Helical minibinder recognition of a DinB family protein

The target was a bacterial DinB family protein with the sequence: MDVFEAVVESWDRQARIIDSLAELVTDKNRKVTPGEERLELDMQLCHIHGCRKGWLKQSSPQHLQGLGMAMVQVSEDDWQPNPDLNIIREQVKLSAKAVRDAFTDAVAAGKETLEPYDHPVLFLQHMLWHEGWHAGQIILALRNAGEEPTEEWEEKHIWELWRGVEVWP

The starting design was a 65-residue minibinder: HSDEREQKALKILFRIFFKMFSGGDGLSSSSRKKLQDLFYELMNAMDNNDDNVDLDKLMEKLLEL

Predicted structure:
Amino acid sequence: MDVFEAVVESWDRQARIIDSLAELVTDKNRKVTPGEERLELDMQLCHIHGCRKGWLKQSSPQHLQGLGMAMVQVSEDDWQPNPDLNIIREQVKLSAKAVRDAFTDAVAAGKETLEPYDHPVLFLQHMLWHEGWHAGQIILALRNAGEEPTEEWEEKHIWELWRGVEVWP
Amino acid sequence: HSDEREQKALKILFRIFFKMFSGGDGLSSSSRKKLQDLFYELMNAMDNNDDNVDLDKLMEKLLEL
């Protein structure tokens, strides 16, 4: 596996991790926060998707085709997460693929940059770091809801998935 | 619409991102909500190619935060 293939694989593994965490957001827990003045669980997912779209708009706007909003406008100057969590999860999956495709197309075209990043790898690495930030907040919010994932769940859906091999039985 | 209108929208979008990520610690919950609403208003306008969105007014709202 060359370095660019490994970078794409790292994004694909993170995307599956985010999808697994998104399945833990439910109608009962969606408004729980990781702390005072932090994003609610459903807003964490919408924020991840929205930031992916915002970066794509700057760097690779053709890859926005087919992407929608995870938020809905409930009144003038008021946007809220979509009441249907399945729509949010679907959009999160679609934007992960769009980011992947923007990266792979840039590399295939020999691009030296993906604005505003001075290299396509730095584009993908920044999003990977940003979403790790929000994945941690999602776990903390689930803990505050009394629904923190078990060690077995985290191993199967996060750490084993990230390593690509089972470490525990 | 014009490349200049799209470039102005992108400039506003990235200023919103910098407010949210590069040092946004210290924003009240109400200021953060206003910033999020501005972000999604802009994103929706760009998705729908809505020329009626007043980008100068959005920038003024952003700078007041």

All structures and binding effects here were model predictions, and experiments might show otherwise.

Two binder helices formed the interface. The first laid Leu10, Leu13, Phe14 and Phe17 along the target helix bearing Cys51, Gly54, Trp55, Lys57 and Gln58. The second set Tyr40 among target Met43, Met69, Met71 and Trp79, flanked by salt bridges from binder Lys33 to target Asp78 and from binder Asp47 to target Lys53. Each step altered the baseline, meaning the best binder design so far.

1. L10F, F14I and D37E replaced Leu10, which touched target Lys57 and Gln58, Phe14, which touched target Trp55, Gln58 and Pro116, and Asp37, which lay along target Asp77, Asp78 and Trp79. Together they weakened predicted binding and were dropped. The variant could not be placed reliably, so the cause remained unclear.

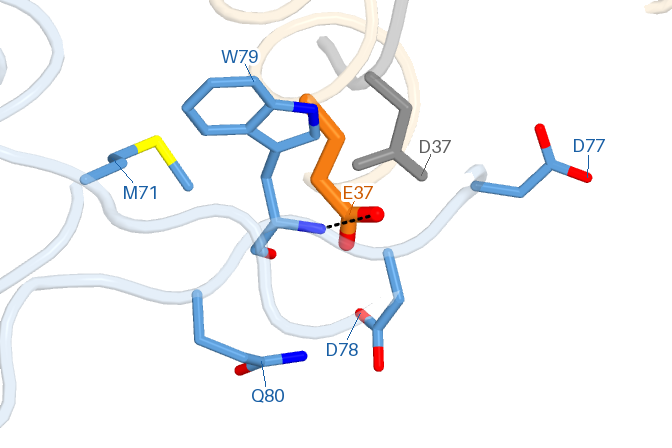
D37E near target Asp77, Asp78 and Trp79, with the old side chain gray, the new one orange and target residues blue. These views use one predicted model apiece and draw its polar contacts as dashes; a bond that most other predictions lack is treated as absent in the text.

2. M43D replaced a second-helix methionine resting on target Lys53, Gly54 and Met69. After this substitution, the binder was predicted to bind more tightly, and it became the baseline. Asp43 still touched target Met69 and formed salt bridges with target Lys53 and Lys57, while binder Asp47 also reached Lys57. A carboxylate probably suited these paired positive charges better than a neutral side chain.

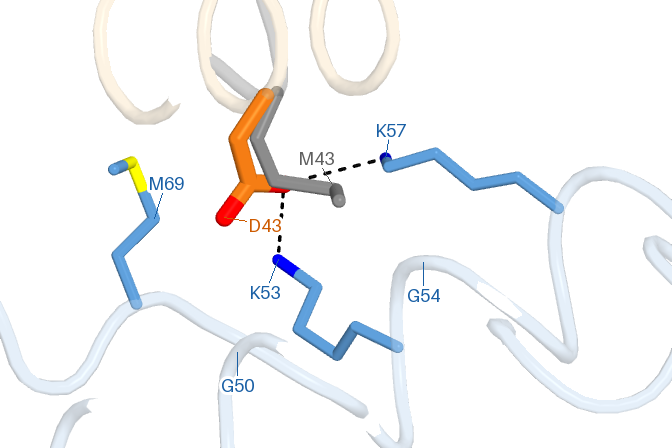
M43D beside target Lys53, Lys57 and Met69.

3. F21D, R32M and D43F changed Phe21, against target His126, Trp129 and His130, Arg32, hydrogen-bonded to the backbone of target Glu37, and the lysine-paired Asp43. Relative to the baseline, they made the computed interaction far weaker and were discarded. No dependable pose emerged, but losing both an aromatic contact and the acid facing the lysines was a plausible cause.

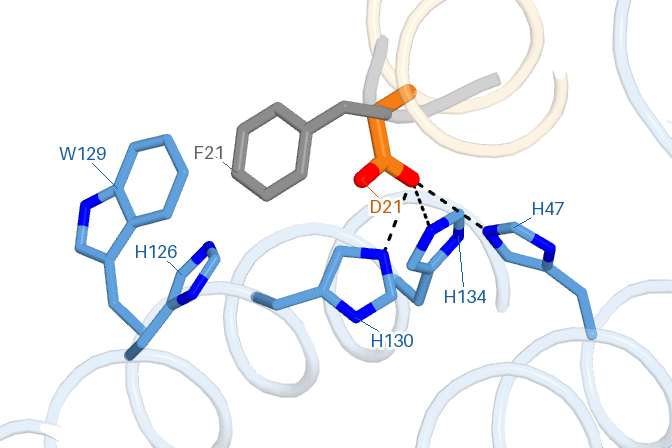
F21D near target His126, Trp129 and His130.

4. L10K replaced a first-helix leucine lying against target Gln58. It left the design a stronger predicted binder and was kept. Lys10 made a backbone hydrogen bond with that glutamine, suggesting that this end of the interface accommodated a polar residue well.

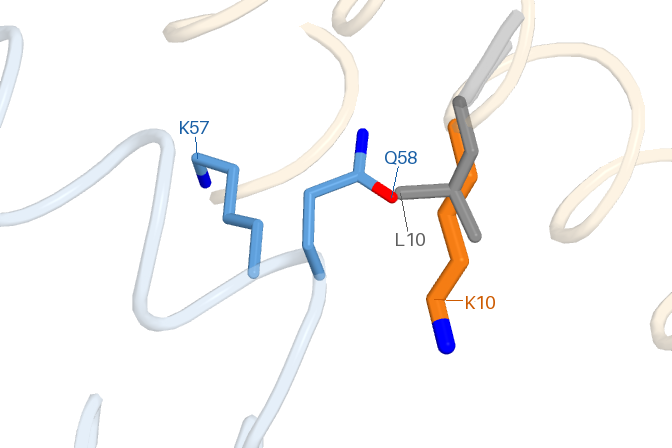
L10K beside target Lys57 and Gln58.

5. K10R exchanged that lysine, bonded to target Gln58, for arginine. The change was about neutral for predicted binding, and lysine stayed. Arg10 leaned on the glutamine, hydrogen-bonded to its backbone and formed a salt bridge with target Glu115. The cost of desolvating and ordering these side chains may have offset the added contacts.

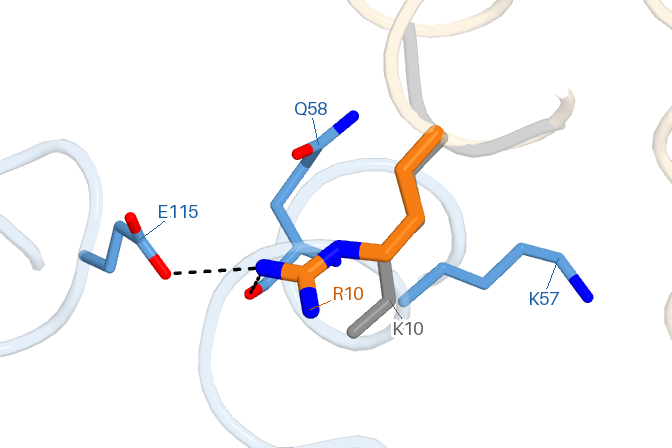
K10R near target Gln58 and Glu115.

6. F14Y, M20S and K33Y altered Phe14, on target Trp55 and Pro116, Met20, which grazed target His47, and Lys33, which bonded to target Asp78 and the Trp79 backbone. As a variant of the baseline, this was a weaker predicted binder and was set aside. Tyr14 retained only target Trp55, Ser20 had no stable partner, and Tyr33 merely brushed target Glu40. The lost salt bridge may have contributed, although its effect was not isolated.

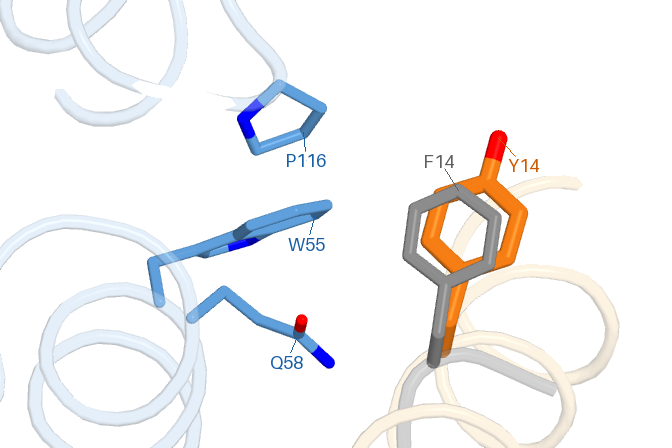
F14Y beside target Trp55, Gln58 and Pro116.

7. D47Y replaced a second-helix aspartate paired with target Lys53 and Lys57. It greatly weakened predicted binding, and aspartate stayed. Tyr47 only skimmed target Lys53 and Leu64, while binder Asp43 lost its bridge to target Lys57 and binder Lys10 lost its hydrogen bond. The lysine pair apparently needed a negative charge here, which a bulky neutral ring could not supply.

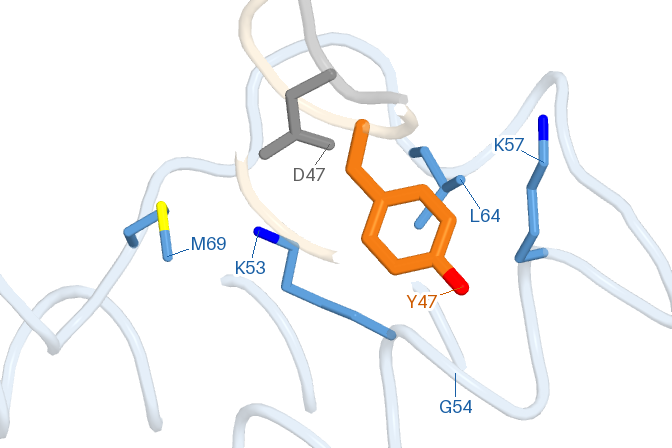
D47Y near target Lys53, Lys57 and Leu64.

8. Y40K, N44I and M46L changed Tyr40, among the target's methionines and Trp79, Asn44, on target Met69 and Trp79, and Met46, on target Lys57. After these substitutions, the binder was expected to bind far more loosely, and the baseline stood. No trustworthy pose was obtained. Trading an aromatic ring for a charge in a nonpolar cluster was a likely liability, though the other substitutions could have contributed.

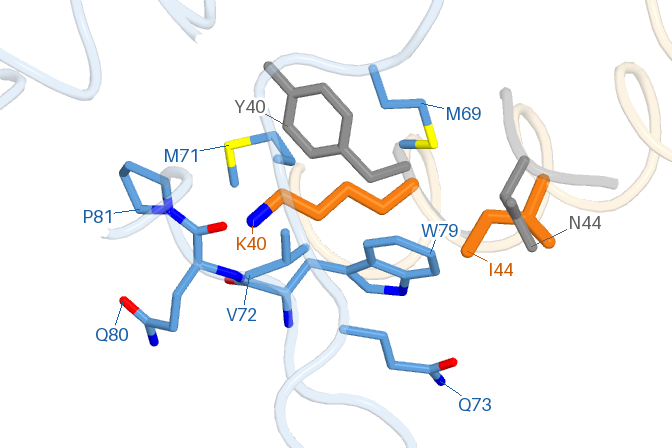
Y40K and N44I laid onto the earlier design's pose, near target Met69, Met71 and Trp79.

9. F14L, D37E and M46L altered Phe14, on target Trp55 and Pro116, Asp37, on target Asp77 and Trp79, and Met46, on target Lys57. Relative to the baseline, they made the modelled interaction far weaker and were dropped. Leu14 lost target Pro116, and binder Lys33 lost its hydrogen bond to the target Trp79 backbone. Binder Glu37 and Leu46 kept the earlier partners, so the contacts only partly explained so large a loss.

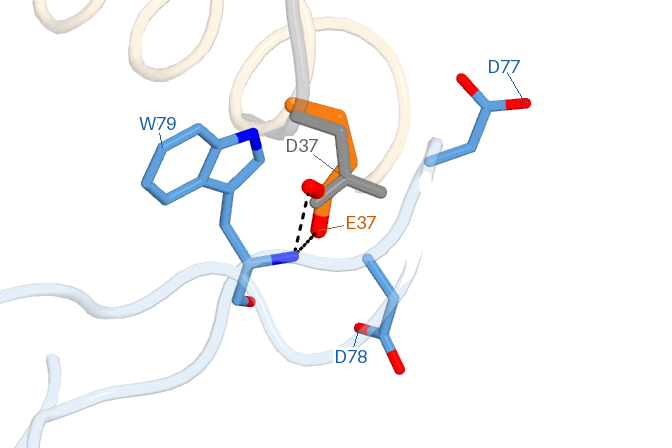
D37E beside target Asp77, Asp78 and Trp79.

10. F14R, F17L and R32Q replaced Phe14, on target Trp55 and Pro116, Phe17, on target Cys51 and Trp55, and Arg32, which touched target Glu37 close to Arg38. They left the design a stronger binder in the prediction and entered the baseline. Arg14 formed a salt bridge with target Glu115, hydrogen-bonded to Gln58 and still touched Pro116. Leu17 covered target Gly54 and Trp55, and binder Phe18 also reached that tryptophan. Gln32 kept the bond to the target Glu37 backbone without bringing a like charge near Arg38. Better charge matching probably helped, but no single substitution could be credited.

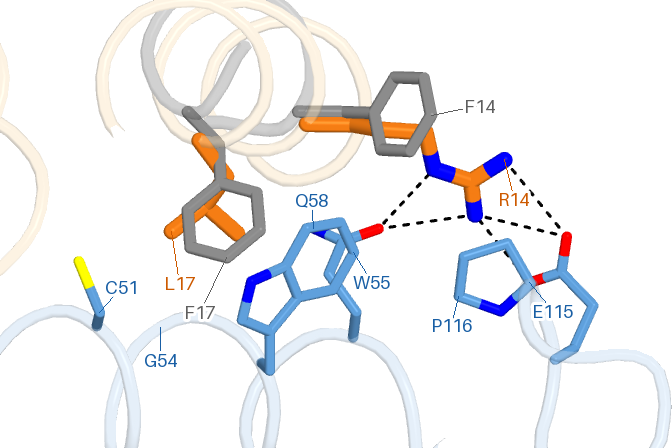
F17L and F14R near target Trp55, Gln58, Glu115 and Pro116.

11. L13F, F21T and N44Y changed Leu13, on target Gly54 and Lys57, Phe21, on target Cys51, Trp55, His126 and His130, and Asn44, on target Met69 and Trp79. The combination hurt predicted binding and was not kept. The new residues retained all those partners except His126, but binder Asp43 lost its contact with target Met69 and its backbone hydrogen bond to Lys57. The added rings may have unsettled the fit, despite new contacts at target Gln58.

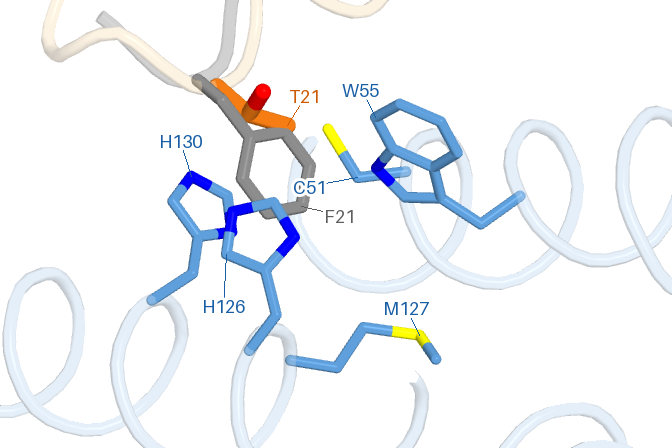
F21T near target Cys51, Trp55, His126 and His130.

12. S29A replaced a second-helix serine that lightly touched target Glu37. As a variant of the baseline, it was predicted to be about as effective a binder, and serine stayed. Ala29 made the same glancing contact, suggesting that the hydroxyl contributed little.

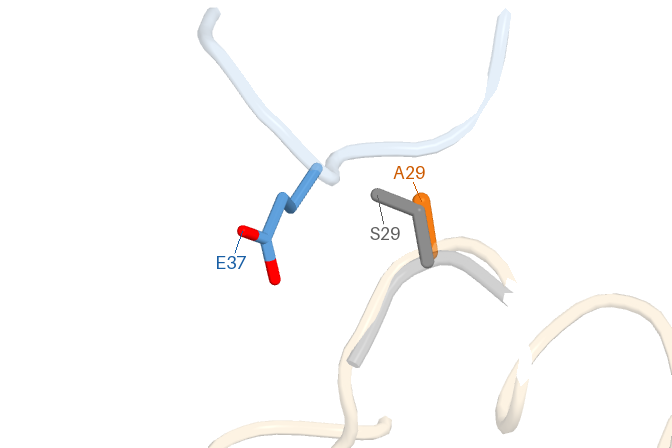
S29A beside target Glu37.

13. L13F, D37N and N44Y altered Leu13, on target Gly54 and Lys57, Asp37, on target Trp79 near Asp78, and Asn44, on target Met69 and Trp79. They sharply weakened predicted binding and were discarded. Both rings kept the former partners, and Asn37 hydrogen-bonded to the target backbone at Asp77 and Trp79. However, binder Lys33 lost its bond to that tryptophan, and binder Asp43 lost some contact with the target lysines. Any relief of charge repulsion was apparently outweighed, perhaps by the two substitutions shared with step 11.

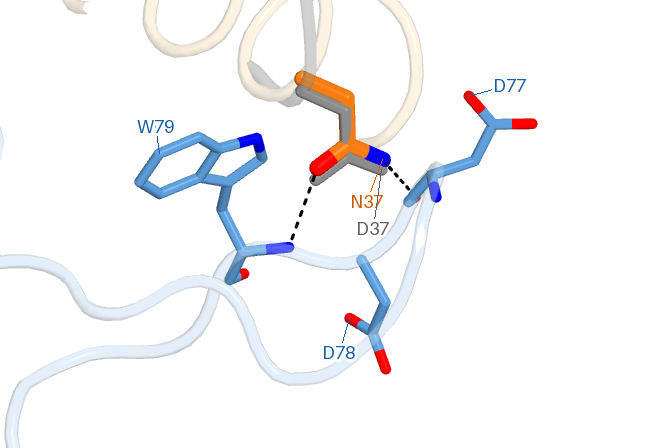
D37N beside target Asp77, Asp78 and Trp79.

14. L17E, Q36E and E41R replaced Leu17, on target Gly54 and Trp55, Gln36, on target Met43, and Glu41, which grazed target Trp79. After these substitutions, the binder was predicted to bind much more loosely, and the baseline stood. Its placement was uncertain, but pressing carboxylates against nonpolar surfaces would plausibly have cost them their hydration with little return.

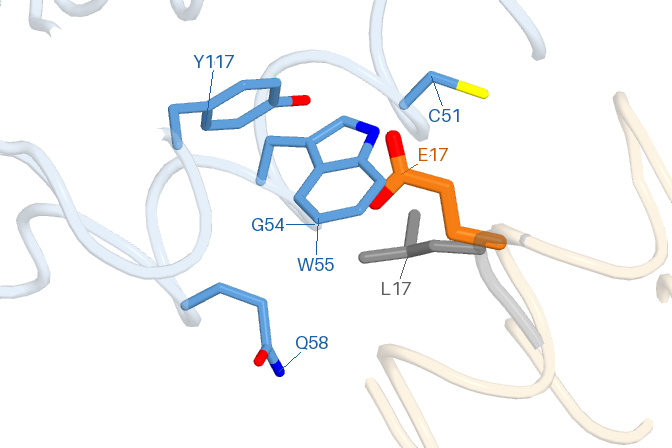
L17E laid onto the earlier design's pose, near target Gly54, Trp55 and Gln58.

15. F21T, G24I and E41S changed Phe21, on target Cys51, Trp55, His126 and His130, Gly24, which had no lasting contact, and Glu41, at the edge of target Trp79. Relative to the baseline, they made the computed interaction stronger and were carried forward. Thr21 kept all those partners but His126, Ile24 nestled against target Leu39 and His47, and Ser41 hydrogen-bonded to target Trp79. Binder Met20 also gained a backbone hydrogen bond with target His47. The added nonpolar contact and hydrogen bonds probably helped, though their shares were unresolved.

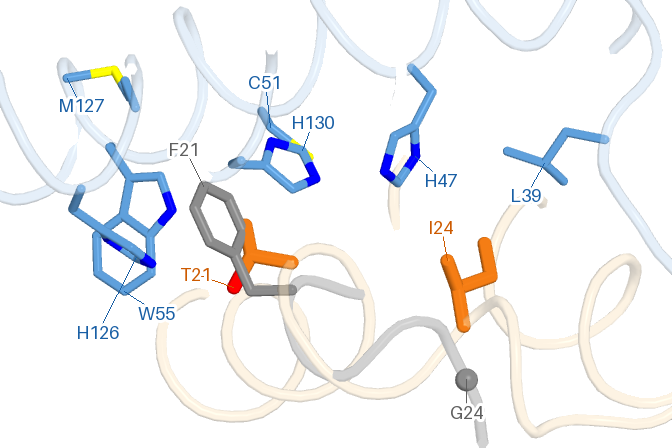
F21T and G24I near target Leu39, His47, Trp55 and His130.

16. F18T replaced a first-helix phenylalanine resting on target Trp55. It left the design an about equally good predicted binder, and phenylalanine stayed. Thr18 scarcely reached the tryptophan, suggesting that this ring contact was dispensable.

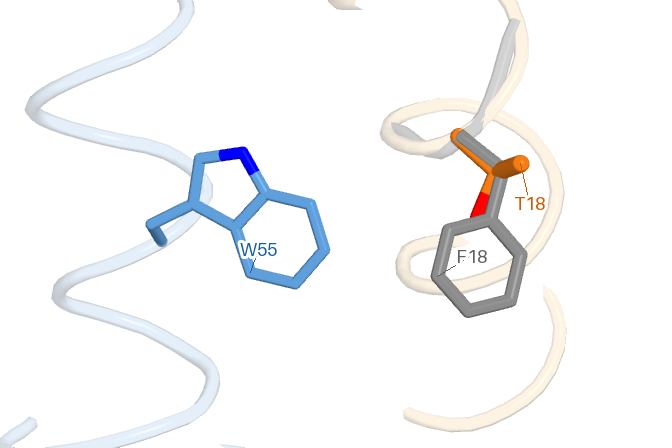
F18T beside target Trp55.

The best design came from step 15 and was predicted to bind far better than the start. It carried L10K, F14R, F17L, F21T, G24I, R32Q, E41S and M43D: HSDEREQKAKKILRRILFKMTSGIDGLSSSSQKKLQDLFYSLDNAMDNNDDNVDLDKLMEKLLEL

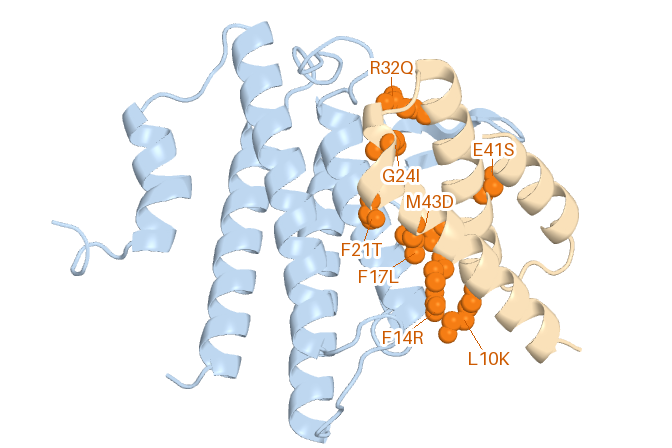
The final complex, with the target pale blue, the binder pale orange and side chains differing from the start as orange spheres.

The predictions most clearly favored aspartates at binder positions 43 and 47, facing target Lys53 and Lys57, and lysine or arginine at position 10, beside target Gln58. Single substitutions supported each of these.

Grouped substitutions gave less certain guidance. On the first helix, the predictions favored Arg14 toward target Glu115, nonpolar Leu17 on target Trp55, and Ile24 against target Leu39 and His47, with threonine tolerated at position 21. On the second, they favored aromatic Tyr40 in the target's methionine cluster, neutral Gln32 near target Arg38, Lys33 opposite target Asp78, and compact polar residues at positions 37, 41 and 44 around target Trp79. Binder positions 18 and 29 tolerated smaller side chains. The predictions disfavored removing the acids facing the lysine pair, along with combinations that put charges at binder positions 17, 21 or 40 or added rings at both 13 and 44.